How can a small helical protein cover a mostly nonpolar patch of loops and helices while accommodating the acidic and basic side chains around it? That is the problem posed by this site on a bacterial carboxymuconolactone decarboxylase-like domain-containing protein. All structures and binding effects here, however plausible, are computed and not measured.

Target sequence: MSYVSLIARTDATGATRELLDQIDGAFGATPAMFRAVANSPAALRSMWGSFQALGAGELGPALGELIAVAVANRNGCEYCLAAHTGLGRKAGLTDAALVAAQLGESDDPKTTALLALALALVDQRGQVSDAQFEAARAHGWTDGELVELVAQVALNLFTNYVNIALRVPVDFPVVALR

The starting binder, a 71-residue minibinder: DDDEEEEEEMLEQMRWYFNFFVDWYLNKIANNEDDDGDDDGESVAEILDEMMEQFIQYFNDYYDDYLRRRQ

Predicted complex (target, then binder):
């Protein structure tokens, strides 16, 4: 049972209802994570706004899902791993790509370098070395893409923390942590 | 009216998640993700049982929350 109420979209009013309606329109459903976050209109606006902004970013949705899967597995977030594996598959990623990303790996060395930096950001709480950063740049990641990576990692830490700390029930097919 | 909206929301949520679970597990069956050497009959049955267990858990959690909110 989650530590906070799961706000039903139909019970929500005002700014909270408006945001949950947008989420429902985008997903076709209202995932439990957003229902938990809806206890705070400010937190809900922050999280949803970040998904919308980064979804339109240079890295694109496929890389966003691979980053999310890698971060979720590293942090032990069963909810986020389940959600992003399922959403990544729906977006056309293969099971092999998603399983590899769970371990920070890809069949594309440029993507592997990006995921390695993402996991270094997680492991070291942002304190990556010059060498770690330059390893990603050496594969051709631009300043804009690297800033987006940092933002994607931060967004995934936000969602991981919500789902883990508030014990949000998993409402996507469960994927084993590795 | 509020009951009707809630019932429509519940049906919409159930349909969406049911389709999501079905698509996920049918693809898992088609991809033969089990690497422990299971035969297709037992592997399929185990995958379908897992699907049903997870979907029933989702439904029960949703419905328990619905009942709690209506107390």
């Amino acid at each position: 049972m989650s530590y906070v109420s799961l706000i039903a979209r139909t019970d929500a009013t005002g700014a909270t209802r408006e945001l949950l309606d947008q989420i429902d329109g985008a997903f076709g459903a209202t995932p439990a994570m957003f229902r938990a976050v809806a206890n705070s209109p400010a937190a809900l606006r922050s999280m949803w706004g970040s998904f919308q902004a980064l979804g339109a970013g240079e890295l694109g949705p496929a890389l966003g899902e691979l980053i999310a899967v890698a971060v979720a597995n590293r942090n032990g977030c069963e909810y986020c791993l389940a959600a992003h594996t399922g959403l990544g598959r729906k977006a056309g990623l293969t099971d092999a790509a998603l399983v590899a990303a769970q371990l920070g790996e890809s069949d594309d060395p440029k993507t592997t370098a990006l995921l390695a930096l993402a996991l270094a950001l997680v492991d070291q709480r942002g304190q990556v070395s010059d060498a770690q950063f330059e390893a990603a740049r050496a594969h051709g990641w631009t300043d804009g893409e690297l800033v987006e990576l940092v933002a994607q990692v931060a967004l995934n830490l936000f969602t991981n923390y919500v789902n883990i700390a508030l014990r949000v029930p998993v409402d996507f097919p469960v994927v084993a942590l590795r | 009216d509020d009951d009707e909206e809630e019932e429509e929301e519940m049906l919409e949520q159930m349909r969406w998640y049911f389709n999501f679970f079905v698509d996920w597990y049918l693809n898992k069956i088609a991809n033969n993700e089990d690497d422990d050497g299971d035969d297709d009959g037992e592997s399929v049955a185990e995958i379908l049982d897992e699907m049903m267990e997870q979907f029933i858990q989702y439904f029960n959690d949703y419905y328990d929350d619905y009942l709690r909110r209506r107390q």

Each design mutates the baseline, the best binder so far, and is compared with it. Residues belong to the binder unless identified as the target's.

## Design 1

What happens with E5Q/F21K in helix 1, combined with R69H in helix 2?

Prediction: E5Q/F21K/R69H is computed to be highly unfavorable, and no reliable complex emerges. In the baseline, E5 and R69 form salt bridges with target R17 and D11, respectively, while F21 rests on target F172 and P173. Weakening both charge pairs and placing lysine on a nonpolar surface could each contribute.

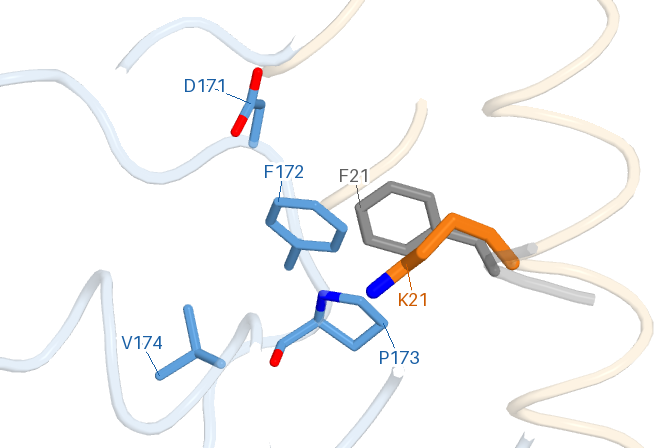
F21K laid onto the earlier pose near target F172 and P173, with the old side chain gray, the new one orange and target residues blue. Dashes in these pictures mark polar contacts in a single prediction; only those that persist from model to model count as bonds in the text.

## Design 2

How does helix 1 respond when two tryptophans shrink in W16V/W24Y?

Prediction: This design is expected to be a weaker binder, and its placement is uncertain. W16 covers target F27, G28, A29 and F172 and hydrogen-bonds to the target F27 backbone. W24 lies against target T85, G86, R89, P173 and V175. Valine probably gives up much of that reach, though the pair does not separate the two effects.

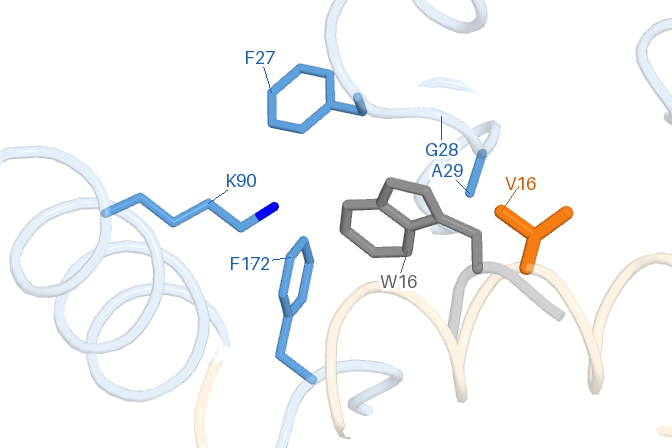
W16V beside target F27, G28, A29 and F172.

## Design 3

What does F21M do on its own in helix 1?

Prediction: F21M is predicted to be harmful, leaving no trustworthy pose. Methionine is nonpolar too, but it is flexible and has no flat face to lay against target F172 and P173. The patch seems to need phenylalanine's shape as well as its hydrophobicity.

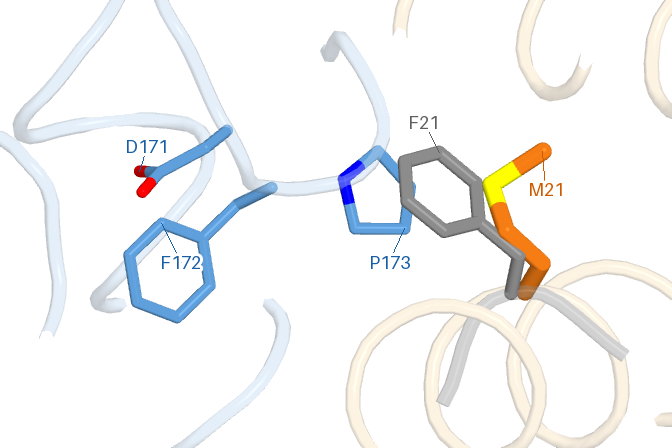
F21M beside target D171, F172 and P173.

## Design 4

What follows from E5D/R69M, near opposite ends of the binder?

Prediction: E5D/R69M is inferior by the score, with the binding arrangement unresolved. Aspartate keeps the charge that E5 offers target R17, but has a shorter reach. Methionine removes the repulsion between R69 and target R35, but cannot keep the salt bridge to target D11. Either mutation may be responsible.

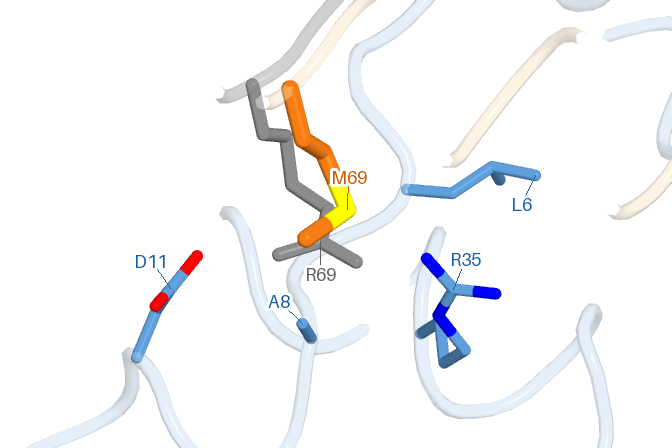
R69M among target L6, A8, D11 and R35.

## Design 5

How does a larger ring in helix 1 fare alongside a charge reversal in helix 2, as F20W/R69E?

Prediction: The pair is computed to be unfavorable, and the binder cannot be placed reliably. F20 fits against target G86, F172 and P173, where tryptophan may be too bulky. Glutamate at 69 could attract target R35, but would face a like charge in target D11, the former salt-bridge partner.

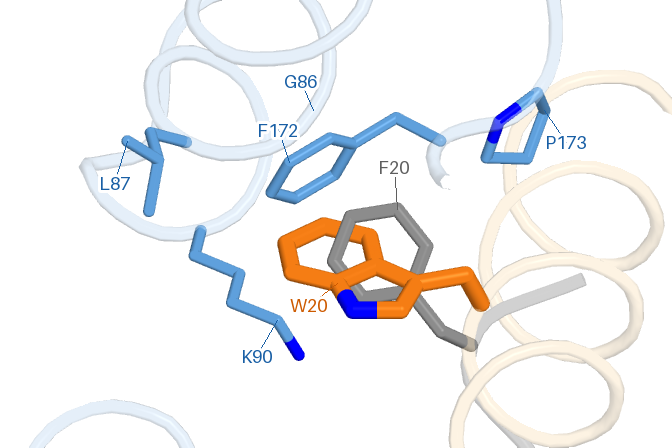
F20W among target G86, L87, K90, F172 and P173.

## Design 6

What is the effect of E6R/Y25W in helix 1 with Q54N in helix 2?

Prediction: A weaker binder is expected from E6R/Y25W/Q54N, whose pose is in doubt. E6 hydrogen-bonds to target T10 despite the like charge of target D11 nearby. Y25 only grazes target P173, and Q54 hydrogen-bonds to the backbone of target V174. Arginine looks complementary to the target's aspartate, but any benefit could be offset by disturbed hydrogen bonds or the larger ring.

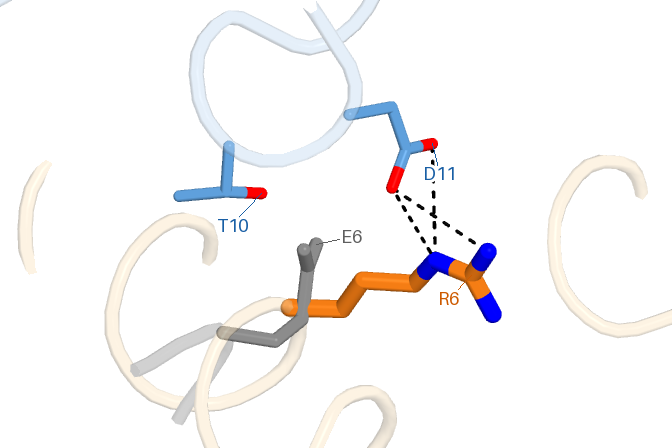
E6R beside target T10 and D11.

## Design 7

What happens when W24Y is made alone?

Prediction: W24Y is predicted to be helpful and becomes the baseline. Tyrosine keeps contact with target G86, R89 and P173 and adds a backbone hydrogen bond with target R89. It gives up target T85 and V175, and E6 loses its bond to target T10. The smaller ring may let helix 1 settle more comfortably. This result also points to W16V as the likely liability in design 2.

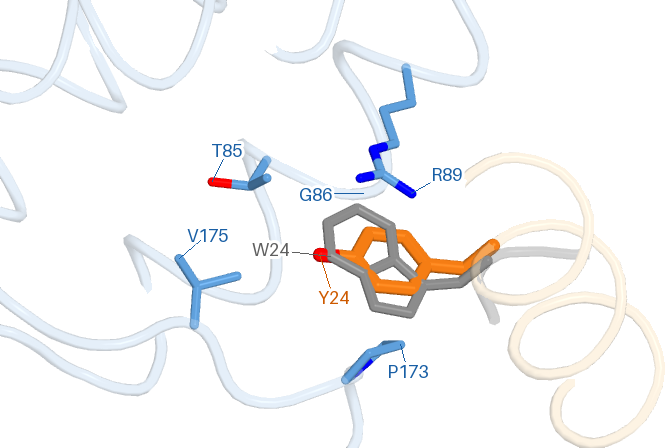
W24Y among target T85, G86, R89, P173 and V175.

## Design 8

How do two neighbors in helix 1 respond to added polarity in F20Y/F21N?

Prediction: This design is far inferior by the score and yields no dependable pose. In the baseline, F20 touches target G86, L87, K90, F172 and P173, and F21 shares the last two. Burying a hydroxyl and replacing a ring with a small amide could both be costly, since polar groups need partners when they leave water.

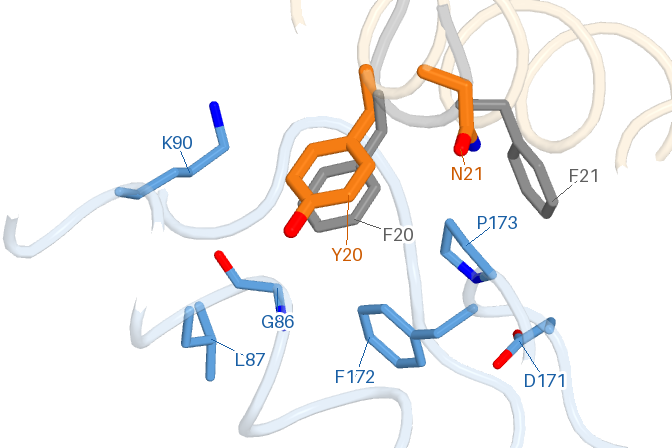
F20Y/F21N near target G86, L87, K90, F172 and P173.

## Design 9

What does Y62K do in helix 2?

Prediction: Y62K is computed to be strongly unfavorable, with no credible placement on the target. Y62 merely brushes target R35, so lost contact hardly explains the size of the effect. Lysine might repel that arginine, or the tyrosine might support the binder's own fold.

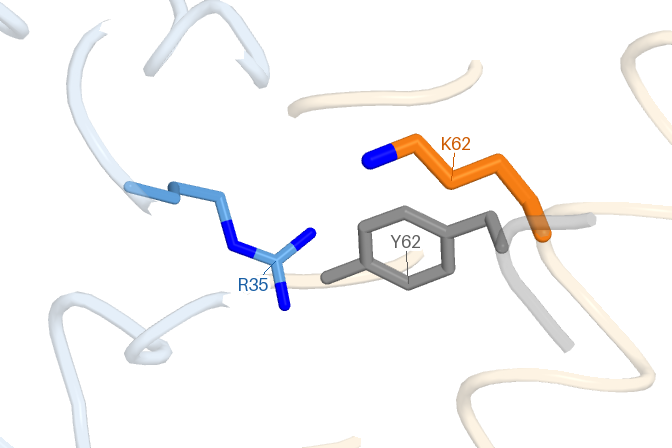
Y62K beside target R35.

## Design 10

What comes of removing a hydroxyl from helix 1 with Y17F?

Prediction: Y17F is predicted to be harmless, ranking about level with the baseline, and is not adopted. The hydrogen bond to target D171 disappears, but the ring still meets target A29, D171 and F172, and F21 gains contact with target D171. Packing appears to matter more here than the hydroxyl.

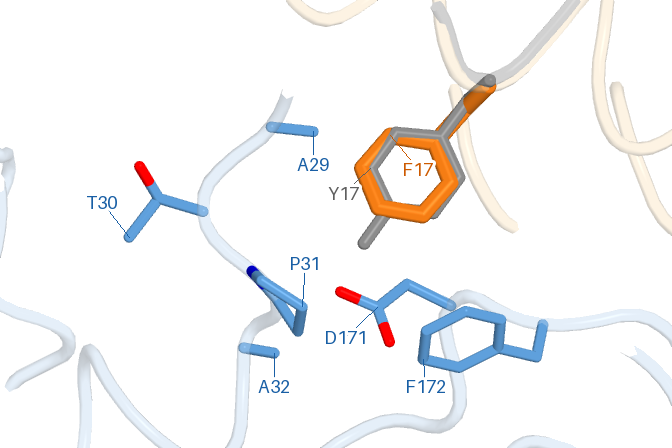
Y17F near target A29, P31, D171 and F172.

## Design 11

How does the adjacent pair W16Y/Y17F fare?

Prediction: W16Y/Y17F is expected to give a stronger binder, and both mutations enter the baseline. Y16 still covers target F27, G28, A29 and F172, without tryptophan's hydrogen bond to the target backbone. F17 trades target A29 for target P31 and loses its hydrogen bond to target D171.

Elsewhere, E6 regains its bond to target T10, E12 and Q13 pick up contacts with target G28 and T30, respectively, and Y24 leaves target G86 and R89. Because Y17F alone is neutral, the gain probably comes from W16Y or from the two rings fitting together.

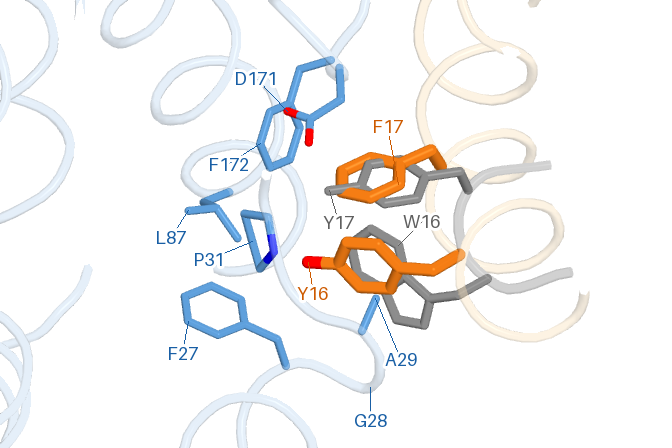
W16Y/Y17F near target F27, G28, A29, P31, D171 and F172.

## Design 12

What results from E9K/Y25L, both in helix 1?

Prediction: The combination is predicted to be very harmful, and its pose is unreliable. E9 forms a salt bridge with target R9 while also lying near target D24. Lysine would swap which neighbor attracts and which repels. Losing the bridge is a plausible cause, although Y25, which has no consistent target contact, could matter within the binder.

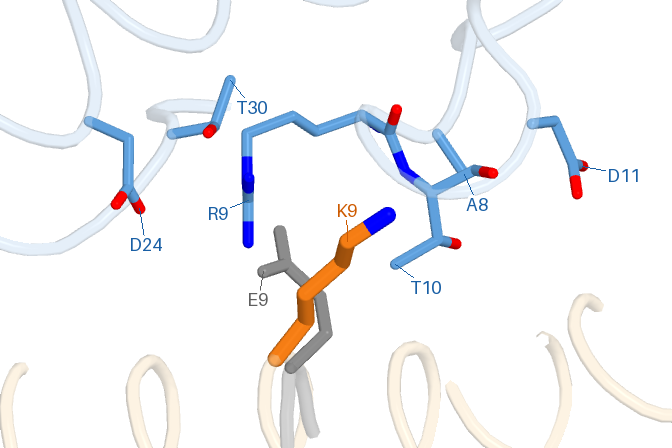
E9K laid onto the earlier pose near target R9, T10 and D24.

## Design 13

What happens when N27S in helix 1 joins Q57R/Y58M in helix 2?

Prediction: N27S/Q57R/Y58M is superior by the score, so all three carry forward. N27 rests on target R89 and hydrogen-bonds to target D95, whereas serine hydrogen-bonds to both. M58 preserves tyrosine's contact with target D171, and position 57 makes no lasting target contact before or after.

D23 also gains a backbone hydrogen bond with target R89, and D65 meets target L6, while E12 leaves target G28. The richer polar network is an attractive explanation, but no mutation is tested separately.

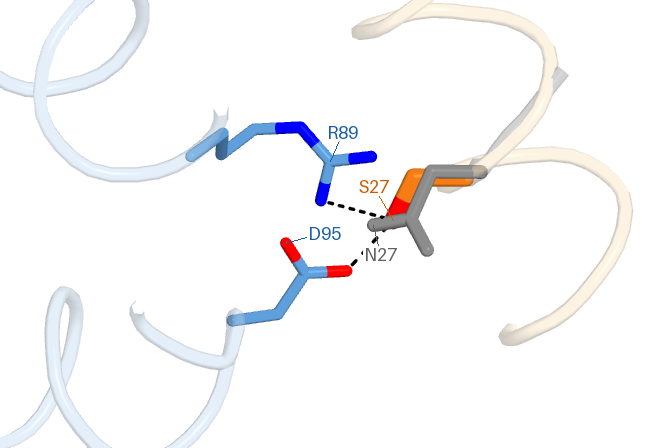
N27S beside target R89 and D95.

## Design 14

How does helix 1 respond to F21H/N31D?

Prediction: This design is expected to be a much weaker binder. Histidine still touches target F172 and P173, but brings a more polar ring. At 31, a hydrogen bond to target D95 gives way to two neighboring negative charges. Both changes may hurt, and helix 2 also loses the contacts of M58 and D65 with target D171 and L6, respectively.

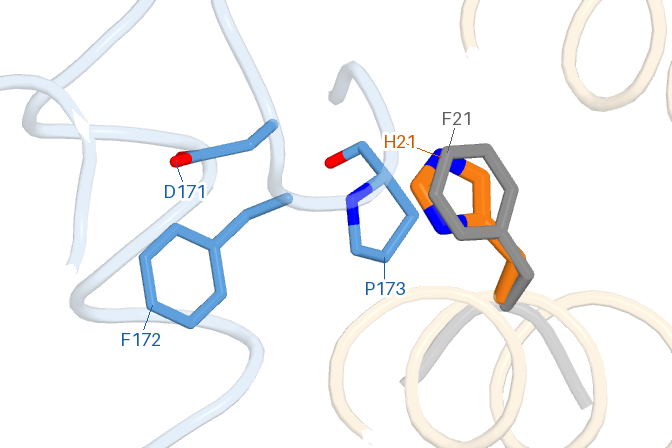
F21H beside target D171, F172 and P173.

## Design 15

What does replacing two helix 1 tyrosines through Y16V/Y25F do?

Prediction: Y16V/Y25F is computed to be highly unfavorable. The binder shifts, taking position 16 from target F27, G28 and A29 to target D171 and F172. E9 exchanges its salt bridge with target R9 for one with target R35, and position 25 loses its faint contact with target P173. The ring at 16 may help hold the helix in place, though Y25F could contribute.

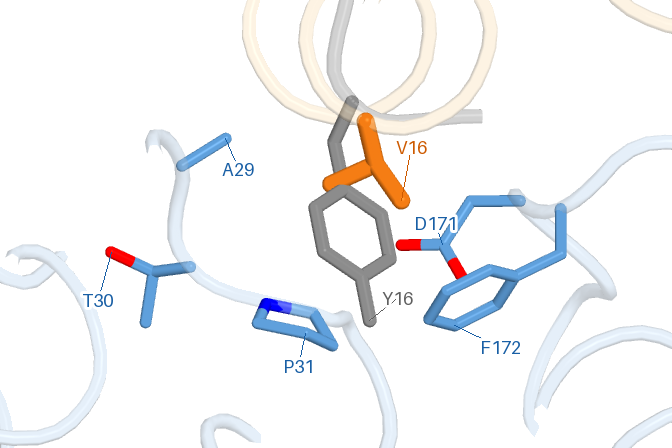
Y16V near target A29, P31, D171 and F172, with the old binder laid onto the new pose.

## Design 16

What follows from E9Q/Q13V in helix 1 together with D65N in helix 2?

Prediction: The triple mutant is far inferior by the score, and its position on the target is unsettled. Amides cannot reproduce the salt bridges of E9 with target R9 or D65 with target R35. Valine lacks the polar side chain with which Q13 hydrogen-bonds to the target T30 backbone. Their shares of the penalty are unknown.

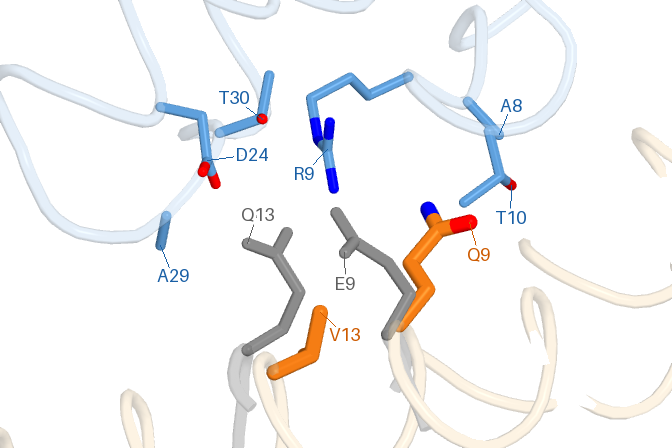
E9Q/Q13V laid onto the earlier pose near target R9, T10, A29 and T30.

## Design 17

What is the effect of E6V, near the start of helix 1?

Prediction: E6V is predicted to be severely harmful. It removes a like charge near target D11, yet valine only skims target T10. E9 loses its salt bridge to target R9 and instead hydrogen-bonds to target T10 and the target R9 backbone, while D65 leaves target L6. This rearrangement, or valine's low helix propensity, may outweigh the relieved repulsion.

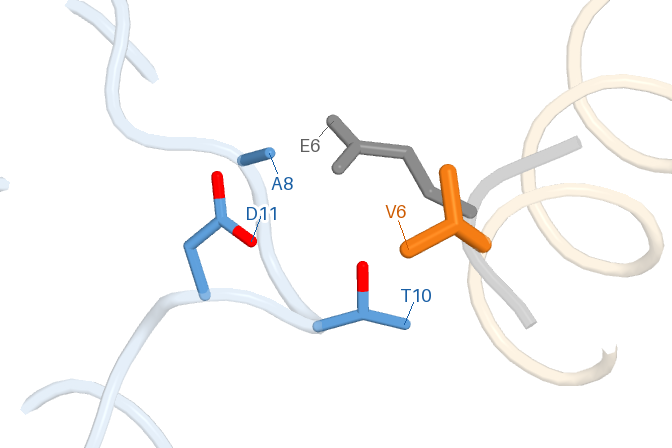
E6V beside target A8, T10 and D11.

## Design 18

How does Y16V/F21H fare in helix 1?

Prediction: Y16V/F21H is expected to be a weaker binder. Valine keeps target G28 and A29 but no longer reaches target F27, while histidine stays on target F172 and P173. M58, D65 and R68 lose their contacts with target D171, L6 and M1, respectively. Reduced nonpolar coverage is a likely cause, shared in unknown proportion between the mutations.

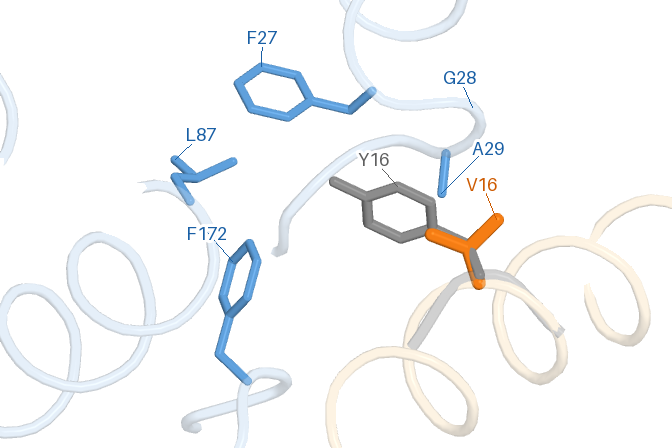
Y16V near target F27, G28 and A29.

## What the target asks of a binder

The best binder is design 13, which carries W16Y/Y17F/W24Y/N27S/Q57R/Y58M. It is predicted to be far better than the start, and its interface is modelled with confidence.

Final sequence: DDDEEEEEEMLEQMRYFFNFFVDYYLSKIANNEDDDGDDDGESVAEILDEMMEQFIRMFNDYYDDYLRRRQ

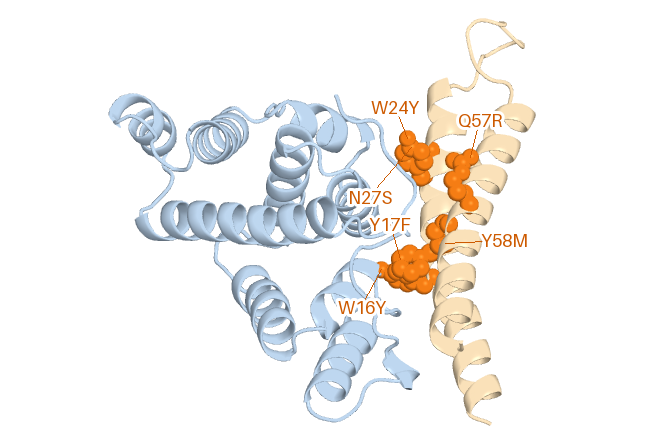
The final complex, with the target pale blue, the binder pale orange and side chains that differ from the start shown as orange spheres.

The predictions favor an aromatic face on helix 1. Y16 covers target F27, G28 and A29, while F17, F20 and F21 gather around target F172, and Y24 rests on target P173 and V175. Bigger is not always better: tyrosine outranks tryptophan at 24 and, alongside F17, at 16. The hydroxyl at 17 is dispensable. Phenylalanine is the best-supported choice at 20 and 21, and even methionine falls short at 21.

Around this core, the predictions favor matched polar partners. Q13 hydrogen-bonds to the target T30 backbone, S27 to target R89 and D95, and N31 to target D95. E9, D23, D65 and R69 form salt bridges with target R9, K90, R35 and D11, respectively.

The computed results argue against valine at 6 and lysine at 62, two positions whose sparse contacts understate their sensitivity. With less certainty, because these mutations come in combinations, they also discourage valine at 16, polar replacements at 20 and 21, an acid at 31, and removing or reversing the charges at 9, 65 and 69.